The target is a BACON domain-containing protein from a Cyclobacteriaceae bacterium.

Target sequence: MKIHFFSETRFTRIVLTYMLIALASTFSRCSSGDEPTANKPRKVRYEITGNFSGTFTVVYTALTGGSRVENNVPIGWSMEMDYPASTLSISIGAQASTLGSPGQTAVIRIYVNEKQVKSSQGIAGSLGEIVIPTIAYSF

Starting minibinder: ELRKLLLKLYRNFFIQTMKPFIDALGAPGAPPDGGQGPPPVIEDPAREFNKFQKKNYKILRKILKKIKKKKKKK

Structure prediction before any mutation:
């Protein structure tokens, strides 16, 4: 019986949240975008630092469009990619795969052409759970 | 235990919300012909996504606390 009441409550909240995010996606069709250097690839580096003791699932913008998911990503992970001019915006999010210890931190960063353009920090709560705010950058 | 299951479900929810968010950022509606009247200044495209993520985090914490309290009483 424990799983029954658990599943229904969580799934109801998750479904409502998903619908709200789908509504928010209408603002994502904004026309604003920095005029990138024509035909010049943008060198982007993603980085995860901190002292969180667990691993992450990372979701970020793929070179071909859409998203790429990487599992079991540790602190200290970094990745460098050359995005084509056709890529208008990039994003990275990370969600812990496990609990850590209270007060542990993790920071995700986006560098564009070796300059940090975005960063975000999460701090593990009293239950060892951590949430890192997702970051995105429009070229 | 139940905490591990909850974290797995929360992670899967995160993946399922990040994918459409990333797709929306790359959607072909960014040029001016799809724009709003005044040019929007959006310094953080993920701001609305993060508002919803924060609400979901509060729910996760509430459930985790209930599991801890229920287990402690047993």
């Amino acid at each position: 019986m424990k799983i029954h009441f658990f599943s229904e409550t969580r799934f109801t909240r998750i479904v409502l949240t998903y619908m709200l995010i789908a509504l928010a996606s209408t603002f994502s069709r904004c026309s604003s975008g920095d005029e990138p250097t024509a035909n010049k690839p943008r060198k982007v580096r993603y980085e995860i630092t901190g002292n969180f003791s667990g691993t992450f699932t990372v979701v970020y913008t793929a070179l071909t469009g859409g998203s790429r998911v990487e599992n079991n990503v540790p602190i200290g992970w970094s990745m460098e990619m050359d995005y084509p001019a056709s890529t208008l915006s990039i994003s990275i999010g990370a969600q812990a795969s496990t609990l850590g210890s209270p007060g542990q931190t993790a920071v995700i960063r986006i560098y564009v052409n070796e300059k940090q353009v975005k960063s975000s920090q999460g701090i593990a709560g009293s239950l060892g759970e951590i949430v890192i705010p997702t970051i995105a950058y429009s070229f | 235990e139940l905490r591990k299951l909850l974290l797995k479900l929360y992670r899967n929810f995160f993946i399922q919300t990040m994918k459409p968010f990333i797709d929306a950022l790359g959607a072909p509606g960014a040029p001016p012909d799809g724009g709003q009247g005044p040019p929007p200044v959006i310094e953080d495209p993920a701001r609305e996504f993060n508002k919803f993520q924060k609400k979901n985090y509060k729910i996760l914490r509430k459930i985790l606390k209930k599991i801890k309290k229920k287990k402690k009483k047993k």

Nothing here is measured in a lab: the structures and every effect on binding are computer predictions.

Round 1 combines P31->R, N50->H and L64->R. The binder's P31 grazes target S31, N50 lies against target P133 and hydrogen-bonds to the T134 backbone, and L64 contacts target L127. Predicted binding is much weaker, with no reliable pose, so the starting design stays. Histidine may miss the backbone bond, and arginine may be a poor partner for leucine.

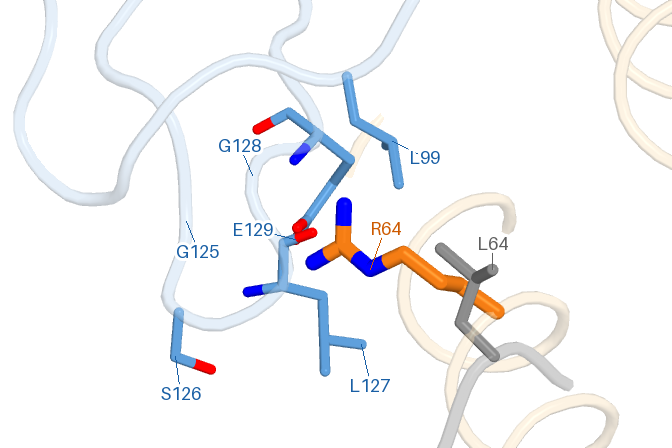
L64->R near target L99, L127 and E129, with the variant laid onto the earlier pose, the old side chain gray, the new one orange and target residues blue. Dashes in these pictures mark polar contacts in a single prediction; some don't hold up in repeat predictions, and the text doesn't count them.

Round 2 makes D44->H, I59->V and K70->A. Only D44 reaches the target, brushing its K118 and A136. The variant has weaker predicted binding and is dropped. None of the new residues holds a contact, and the binder shifts, gaining a backbone bond to target S89 but losing packing on Q95, V131 and I135. The aspartate may have offered some attraction to K118.

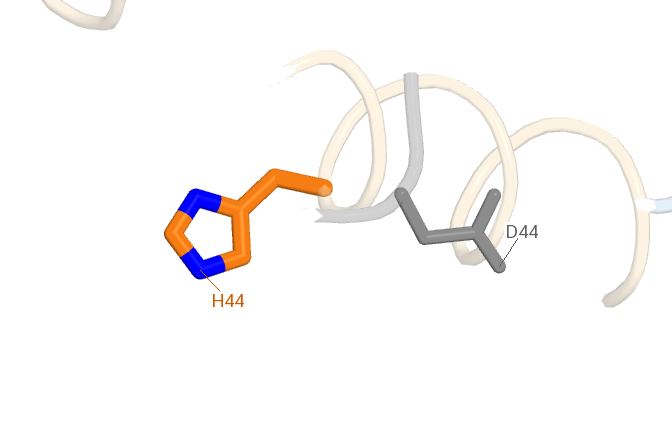
D44->H, with the old binder laid onto the new pose and no target residue close enough to draw.

Round 3 pairs N50->Q, at the residue beside target P133 and T134, with K70->M, which has no steady contact. Predicted binding is stronger, and this becomes the running best. Q50 keeps the P133 contact and the bond to the T134 backbone. In the shifted pose, binder Q53 leaves target V131 and also bonds to that backbone, while F14 reaches target V59. The longer amide may let helix 2 settle better, though its effect is not separated from that of M70.

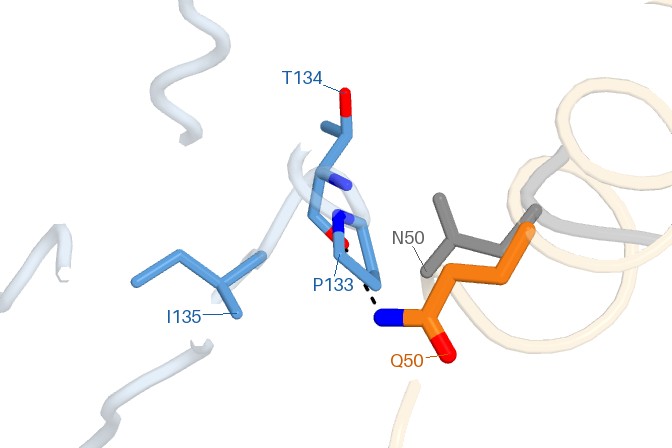
N50->Q beside target P133, T134 and I135.

Round 4 tries F49->H and R61->K. F49 rests on target T134, and R61 forms a salt bridge with target E129. Binding is predicted to be weaker, so neither is kept. H49 adds a hydrogen bond to T134, but K61 touches E129 without the bridge, and contacts with target V59 and A136 go. The new bond may not repay the loss of arginine's reach and phenylalanine's nonpolar surface.

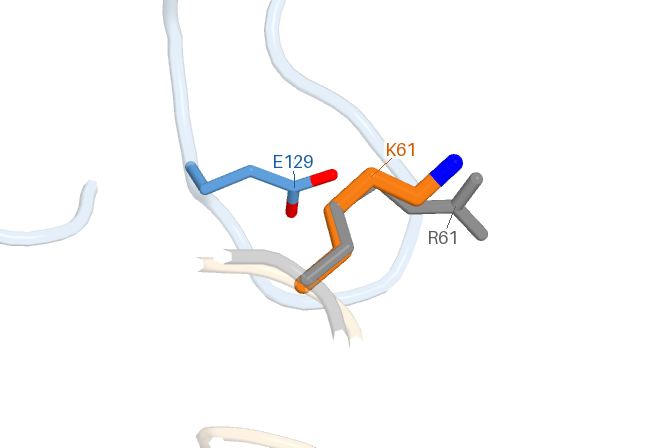
R61->K beside target E129, with the old binder laid onto the new pose.

In round 5 the substitutions are F14->D, G26->Y and F49->Y. F14 covers target V59, G93, A94 and Q95, G26 barely reaches target L88, and F49 sits on T134. The set is rejected, with much weaker predicted binding and no dependable pose. Position 14 is the likeliest cause, since a small charged group replaces a ring lying across a largely nonpolar strand surface.

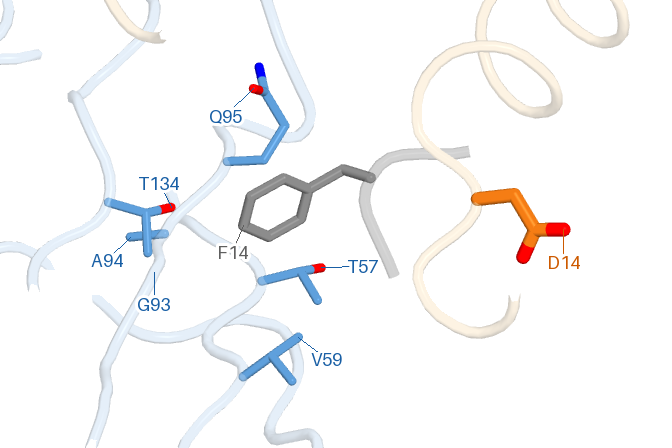
F14->D near target V59, G93, A94 and Q95, with the variant laid onto the earlier pose.

Round 6 brings M18->F, Q53->M and Y57->T. M18 lies over target V59, G93 and T134. Q53 hydrogen-bonds to the backbone of target I132 and T134, and Y57 bonds to target E129 while leaning on V131. Predicted binding is far weaker and the running best stands. No trustworthy pose emerges, but methionine cannot replace glutamine's bonds, threonine lacks tyrosine's reach, and a rigid ring may not fit at 18.

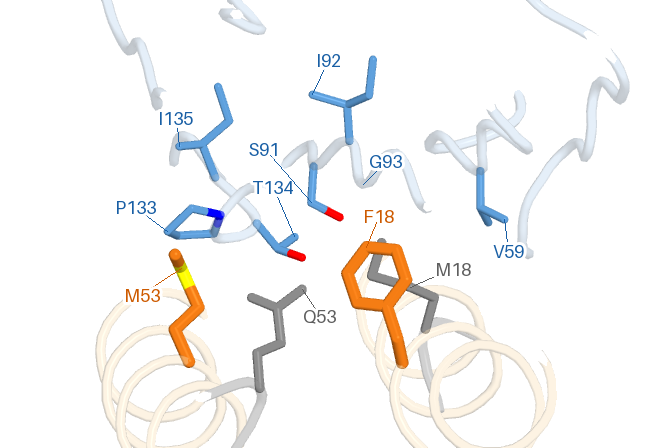
M18->F and Q53->M near target V59, G93, P133 and T134.

Round 7 tests F14->W at the target's G93 to Q95 stretch, along with L60->N and R61->D. L60 skims target E129, and R61 pairs with its charge. This gives much weaker predicted binding and is discarded. The pose is uncertain, but aspartate would be expected to repel E129, and tryptophan may be too large for the space.

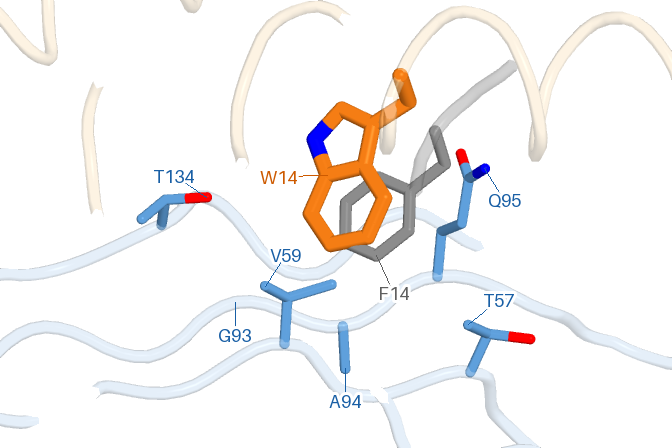
F14->W near target V59, G93, A94 and Q95.

Round 8 changes neighbors on helix 1, K19->V and I22->K. K19 lightly touches target S67 and V69, while I22 nestles against target V59, Y60, T61 and S67. Predicted binding is much weaker, no pose is convincing, and both are set aside. Lysine at 22 probably puts a charge where the target favors a nonpolar side chain.

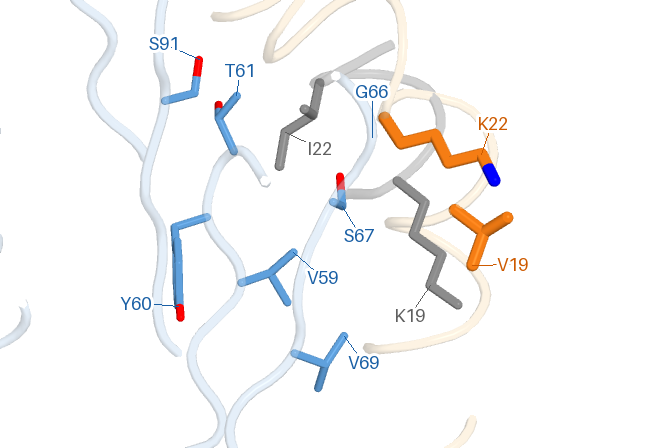
I22->K and K19->V near target V59, T61, S67 and V69.

Round 9 applies R11->K and L64->F, whose original residues touch target T57 and E129 respectively. Much weaker binding is predicted, leaving the running best unchanged. K11 still meets T57, F64 lies against target L127 instead of E129, and binder P45 loses target A136. These modest differences do not explain so large a loss.

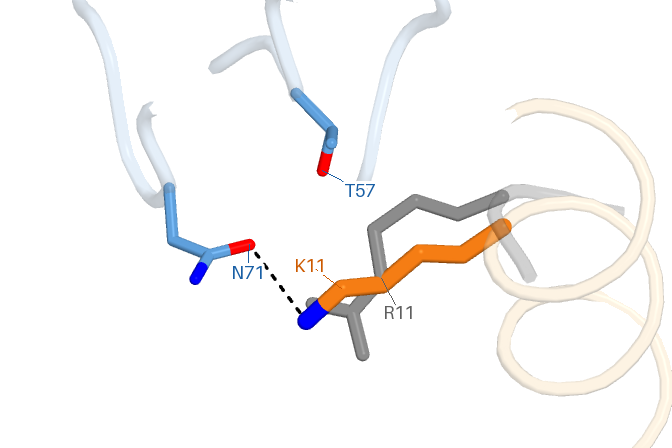
R11->K near target T57 and N71, with the old binder laid onto the new pose.

Round 10 groups F14->V, L25->Y and Q50->I. F14 spans target V59 and G93 to Q95, L25 grazes target S89 to S91 and A136, and Q50 bonds to the T134 backbone. With far weaker predicted binding and no reliable pose, the variant is dropped. Valine likely covers too little of the strand, and isoleucine's side chain cannot hydrogen-bond.

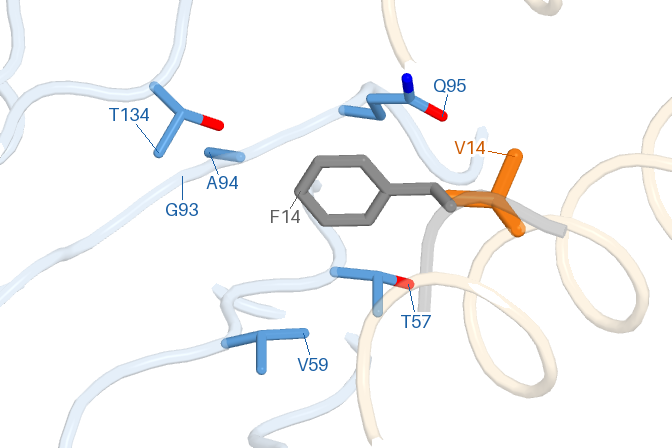
F14->V near target V59, G93, A94 and Q95.

Round 11 introduces L7->M, G35->L and P39->I. L7 contacts target T98 and L99, while the other two are loop residues with no lasting contact. Predicted binding is stronger, and all three enter the running best. M7 lies on target S97 and L99. As the pose shifts, binder Y10 gains target V131 and R11 gains Q95, although F14 leaves V59. Flexible methionine may fit this target loop better, but L35 and I39, still without steady contacts, could contribute indirectly.

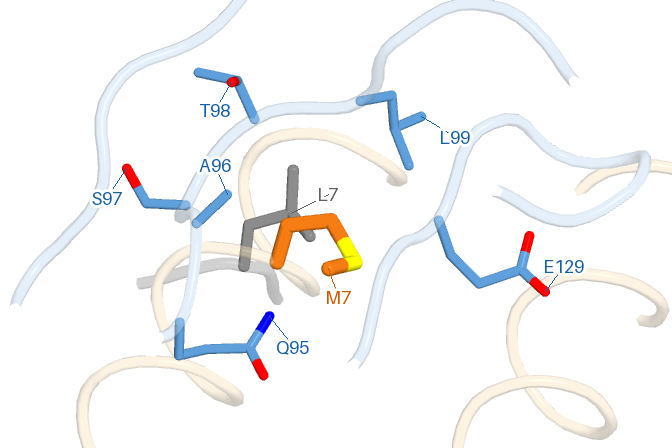
L7->M beside target S97, T98 and L99.

Round 12 consists of Y10->A, P38->L and F49->E. Y10 spans target Q95 and V131, P38 has no steady partner, and F49 covers target T134. Binding is predicted to be much weaker, so nothing carries forward. There is no credible pose to inspect, but removing both rings plausibly strips packing from both helices.

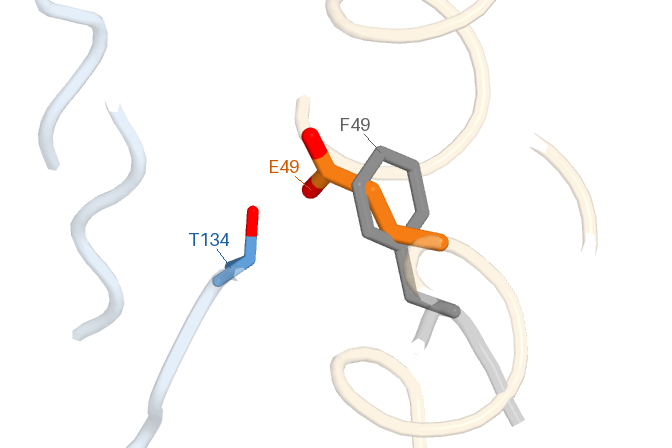
F49->E beside target T134.

Round 13 tries P38->L again, with D44->K and K65->R. P38 is free of the target, D44 brushes target K118 and A136, and K65 just reaches target L127. Predicted binding is weaker and the running best holds. L38 and K44 make no steady contact, and R65 stays marginal. The binder shifts, gaining hydrogen bonds to target N71 and S89 but losing packing on L99 and Q95. As in round 2, removing the negative charge near K118 may matter.

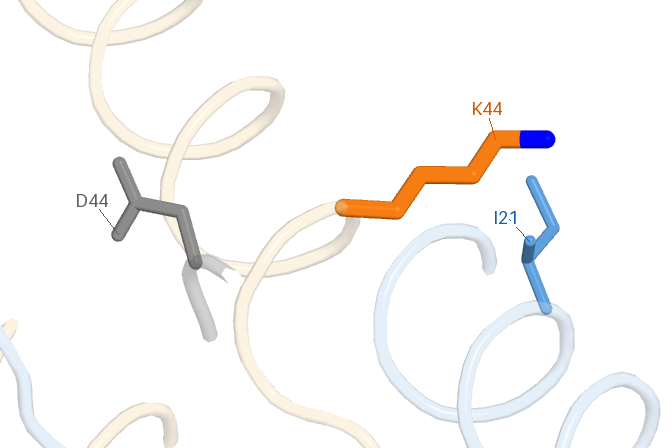
D44->K with target I21, the old binder laid onto the new pose.

Round 14 makes K19->Q, P45->L and Y57->E. K19 skims target S67 and V69, P45 rests on target A136, and Y57 engages target E129 and V131. Weaker predicted binding rules the set out. In a shifted pose, Q19 gains a hydrogen bond to S67, but L45 loses A136. E57 keeps V131 while placing its negative charge beside E129, so repulsion likely replaces a favorable bond.

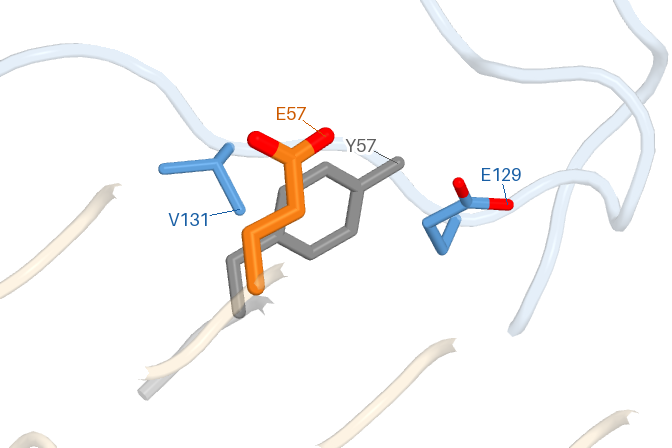
Y57->E near target E129 and V131, with the old binder laid onto the new pose.

Round 15 pairs P38->L, in the loop away from the target, with Y57->M, at the residue bonded to target E129. Predicted binding comes out much weaker, and the pair is dropped. M57 packs along target E129, I130 and V131 without the hydrogen bond. The pose moves, with M7 and Y10 losing their packing on target S97, Q95 and V131, while F14 gains T57 and V59. Packing alone seems not to replace tyrosine, though L38 may share responsibility.

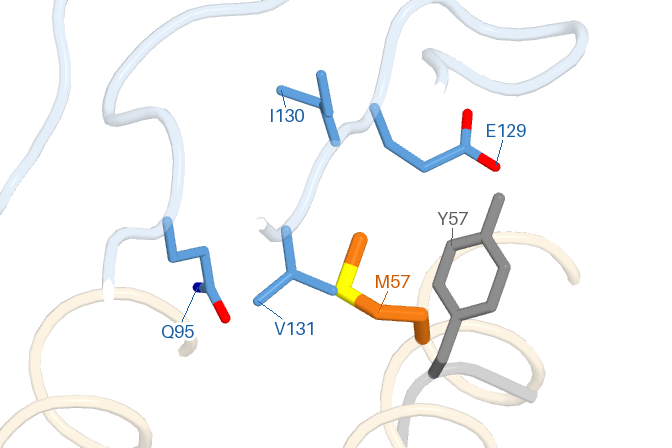
Y57->M near target E129, I130 and V131, with the old binder laid onto the new pose.

Round 16 combines E1->S, I15->V and G29->A. Of these, only I15 has steady contacts, with target T57 and V69. The variant has stronger predicted binding and becomes the running best. V15 keeps V69 and trades T57 for V59, while S1 and A29 have no steady partner. The smaller branched side chain may sit more neatly between the target's valines, though it is not tested alone.

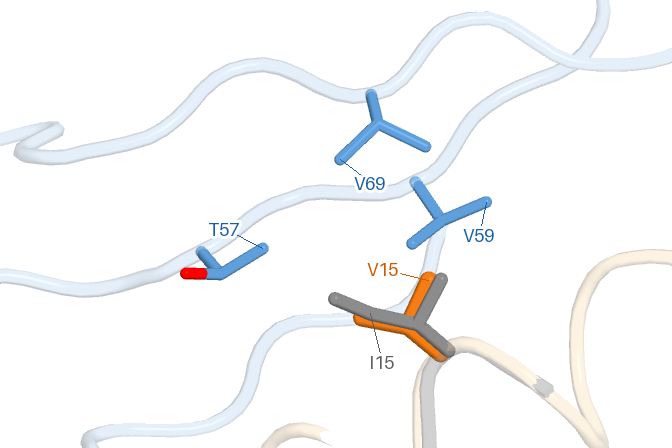
I15->V near target T57, V59 and V69, with the old binder laid onto the new pose.

Round 17 tests F13->M, A27->M and A46->K. F13 and A27 hold no steady contact here, while A46 sits against target I135. Predicted binding is far weaker, with no dependable pose, and the running best is retained. A long charged side chain at 46 may crowd I135 and be repelled by target K118.

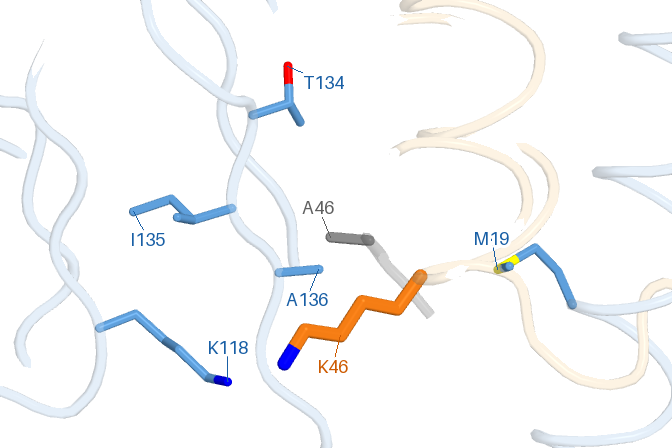
A46->K near target K118, I135 and A136, with the variant laid onto the earlier pose.

Round 18 makes Y10->F, I22->M and K68->N. Y10 touches target Q95 and V131, I22 lies on target V59, Y60, T61 and S67, and K68 grazes target L127. Binding is predicted to be weaker, so these are not kept. F10 loses V131, M22 loses V59, and N68 remains peripheral. The shifted binder also gives up target G93 and I135, while gaining a bond to S89 and packing on A136. Tyrosine's extra reach and isoleucine's branched shape may both help seat helix 1.

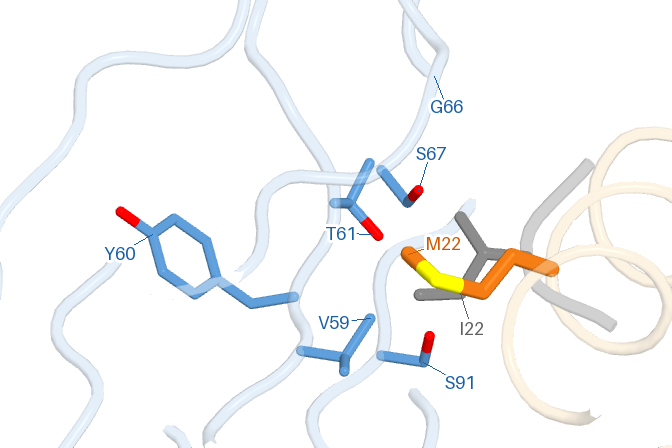
I22->M near target V59, Y60, T61 and S67.

The best design overall comes from round 16 and carries E1->S, L7->M, I15->V, G29->A, G35->L, P39->I, N50->Q and K70->M. Its modelled interface is confident, and its predicted binding is much stronger than that of the start.

Final minibinder: SLRKLLMKLYRNFFVQTMKPFIDALGAPAAPPDGLQGPIPVIEDPAREFQKFQKKNYKILRKILKKIKKMKKKK

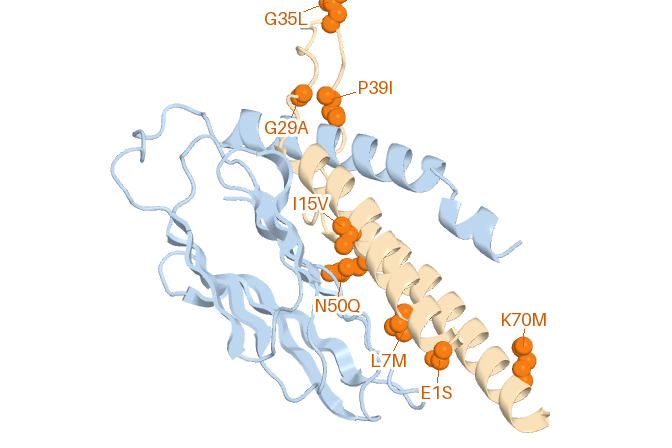
The whole final complex, with the target pale blue, the binder pale orange and side chains that differ from the start shown as orange spheres.

The predictions favor a binder that covers the target's strands with one largely nonpolar helix and meets the L127 to I135 stretch with a second helix offering hydrogen bonds. Because substitutions come in groups, each preference is an inference.

On helix 1, they favor phenylalanine at 14 over target G93 to Q95, flexible methionine at 18 over V59, G93 and T134, and branched nonpolar residues at 15 and 22 around V59. Methionine at 7 suits the target's S97 to L99 loop, with tyrosine at 10 and arginine at 11 beside Q95.

On helix 2, they favor glutamines at 50 and 53 to bond with the target backbone around T134, a small residue at 46 against I135, and phenylalanine at 49. Target E129 is best met by tyrosine at 57 and arginine at 61, with leucines at 60 and 64 alongside.

They argue against negative charge facing E129, charged residues at 14, 22 or 46, resizing F14, and replacing the hydrogen-bonding side chains at 50, 53 or 57 with nonpolar ones. Variants that gain a new hydrogen bond while giving up existing packing tend to have weaker predicted binding.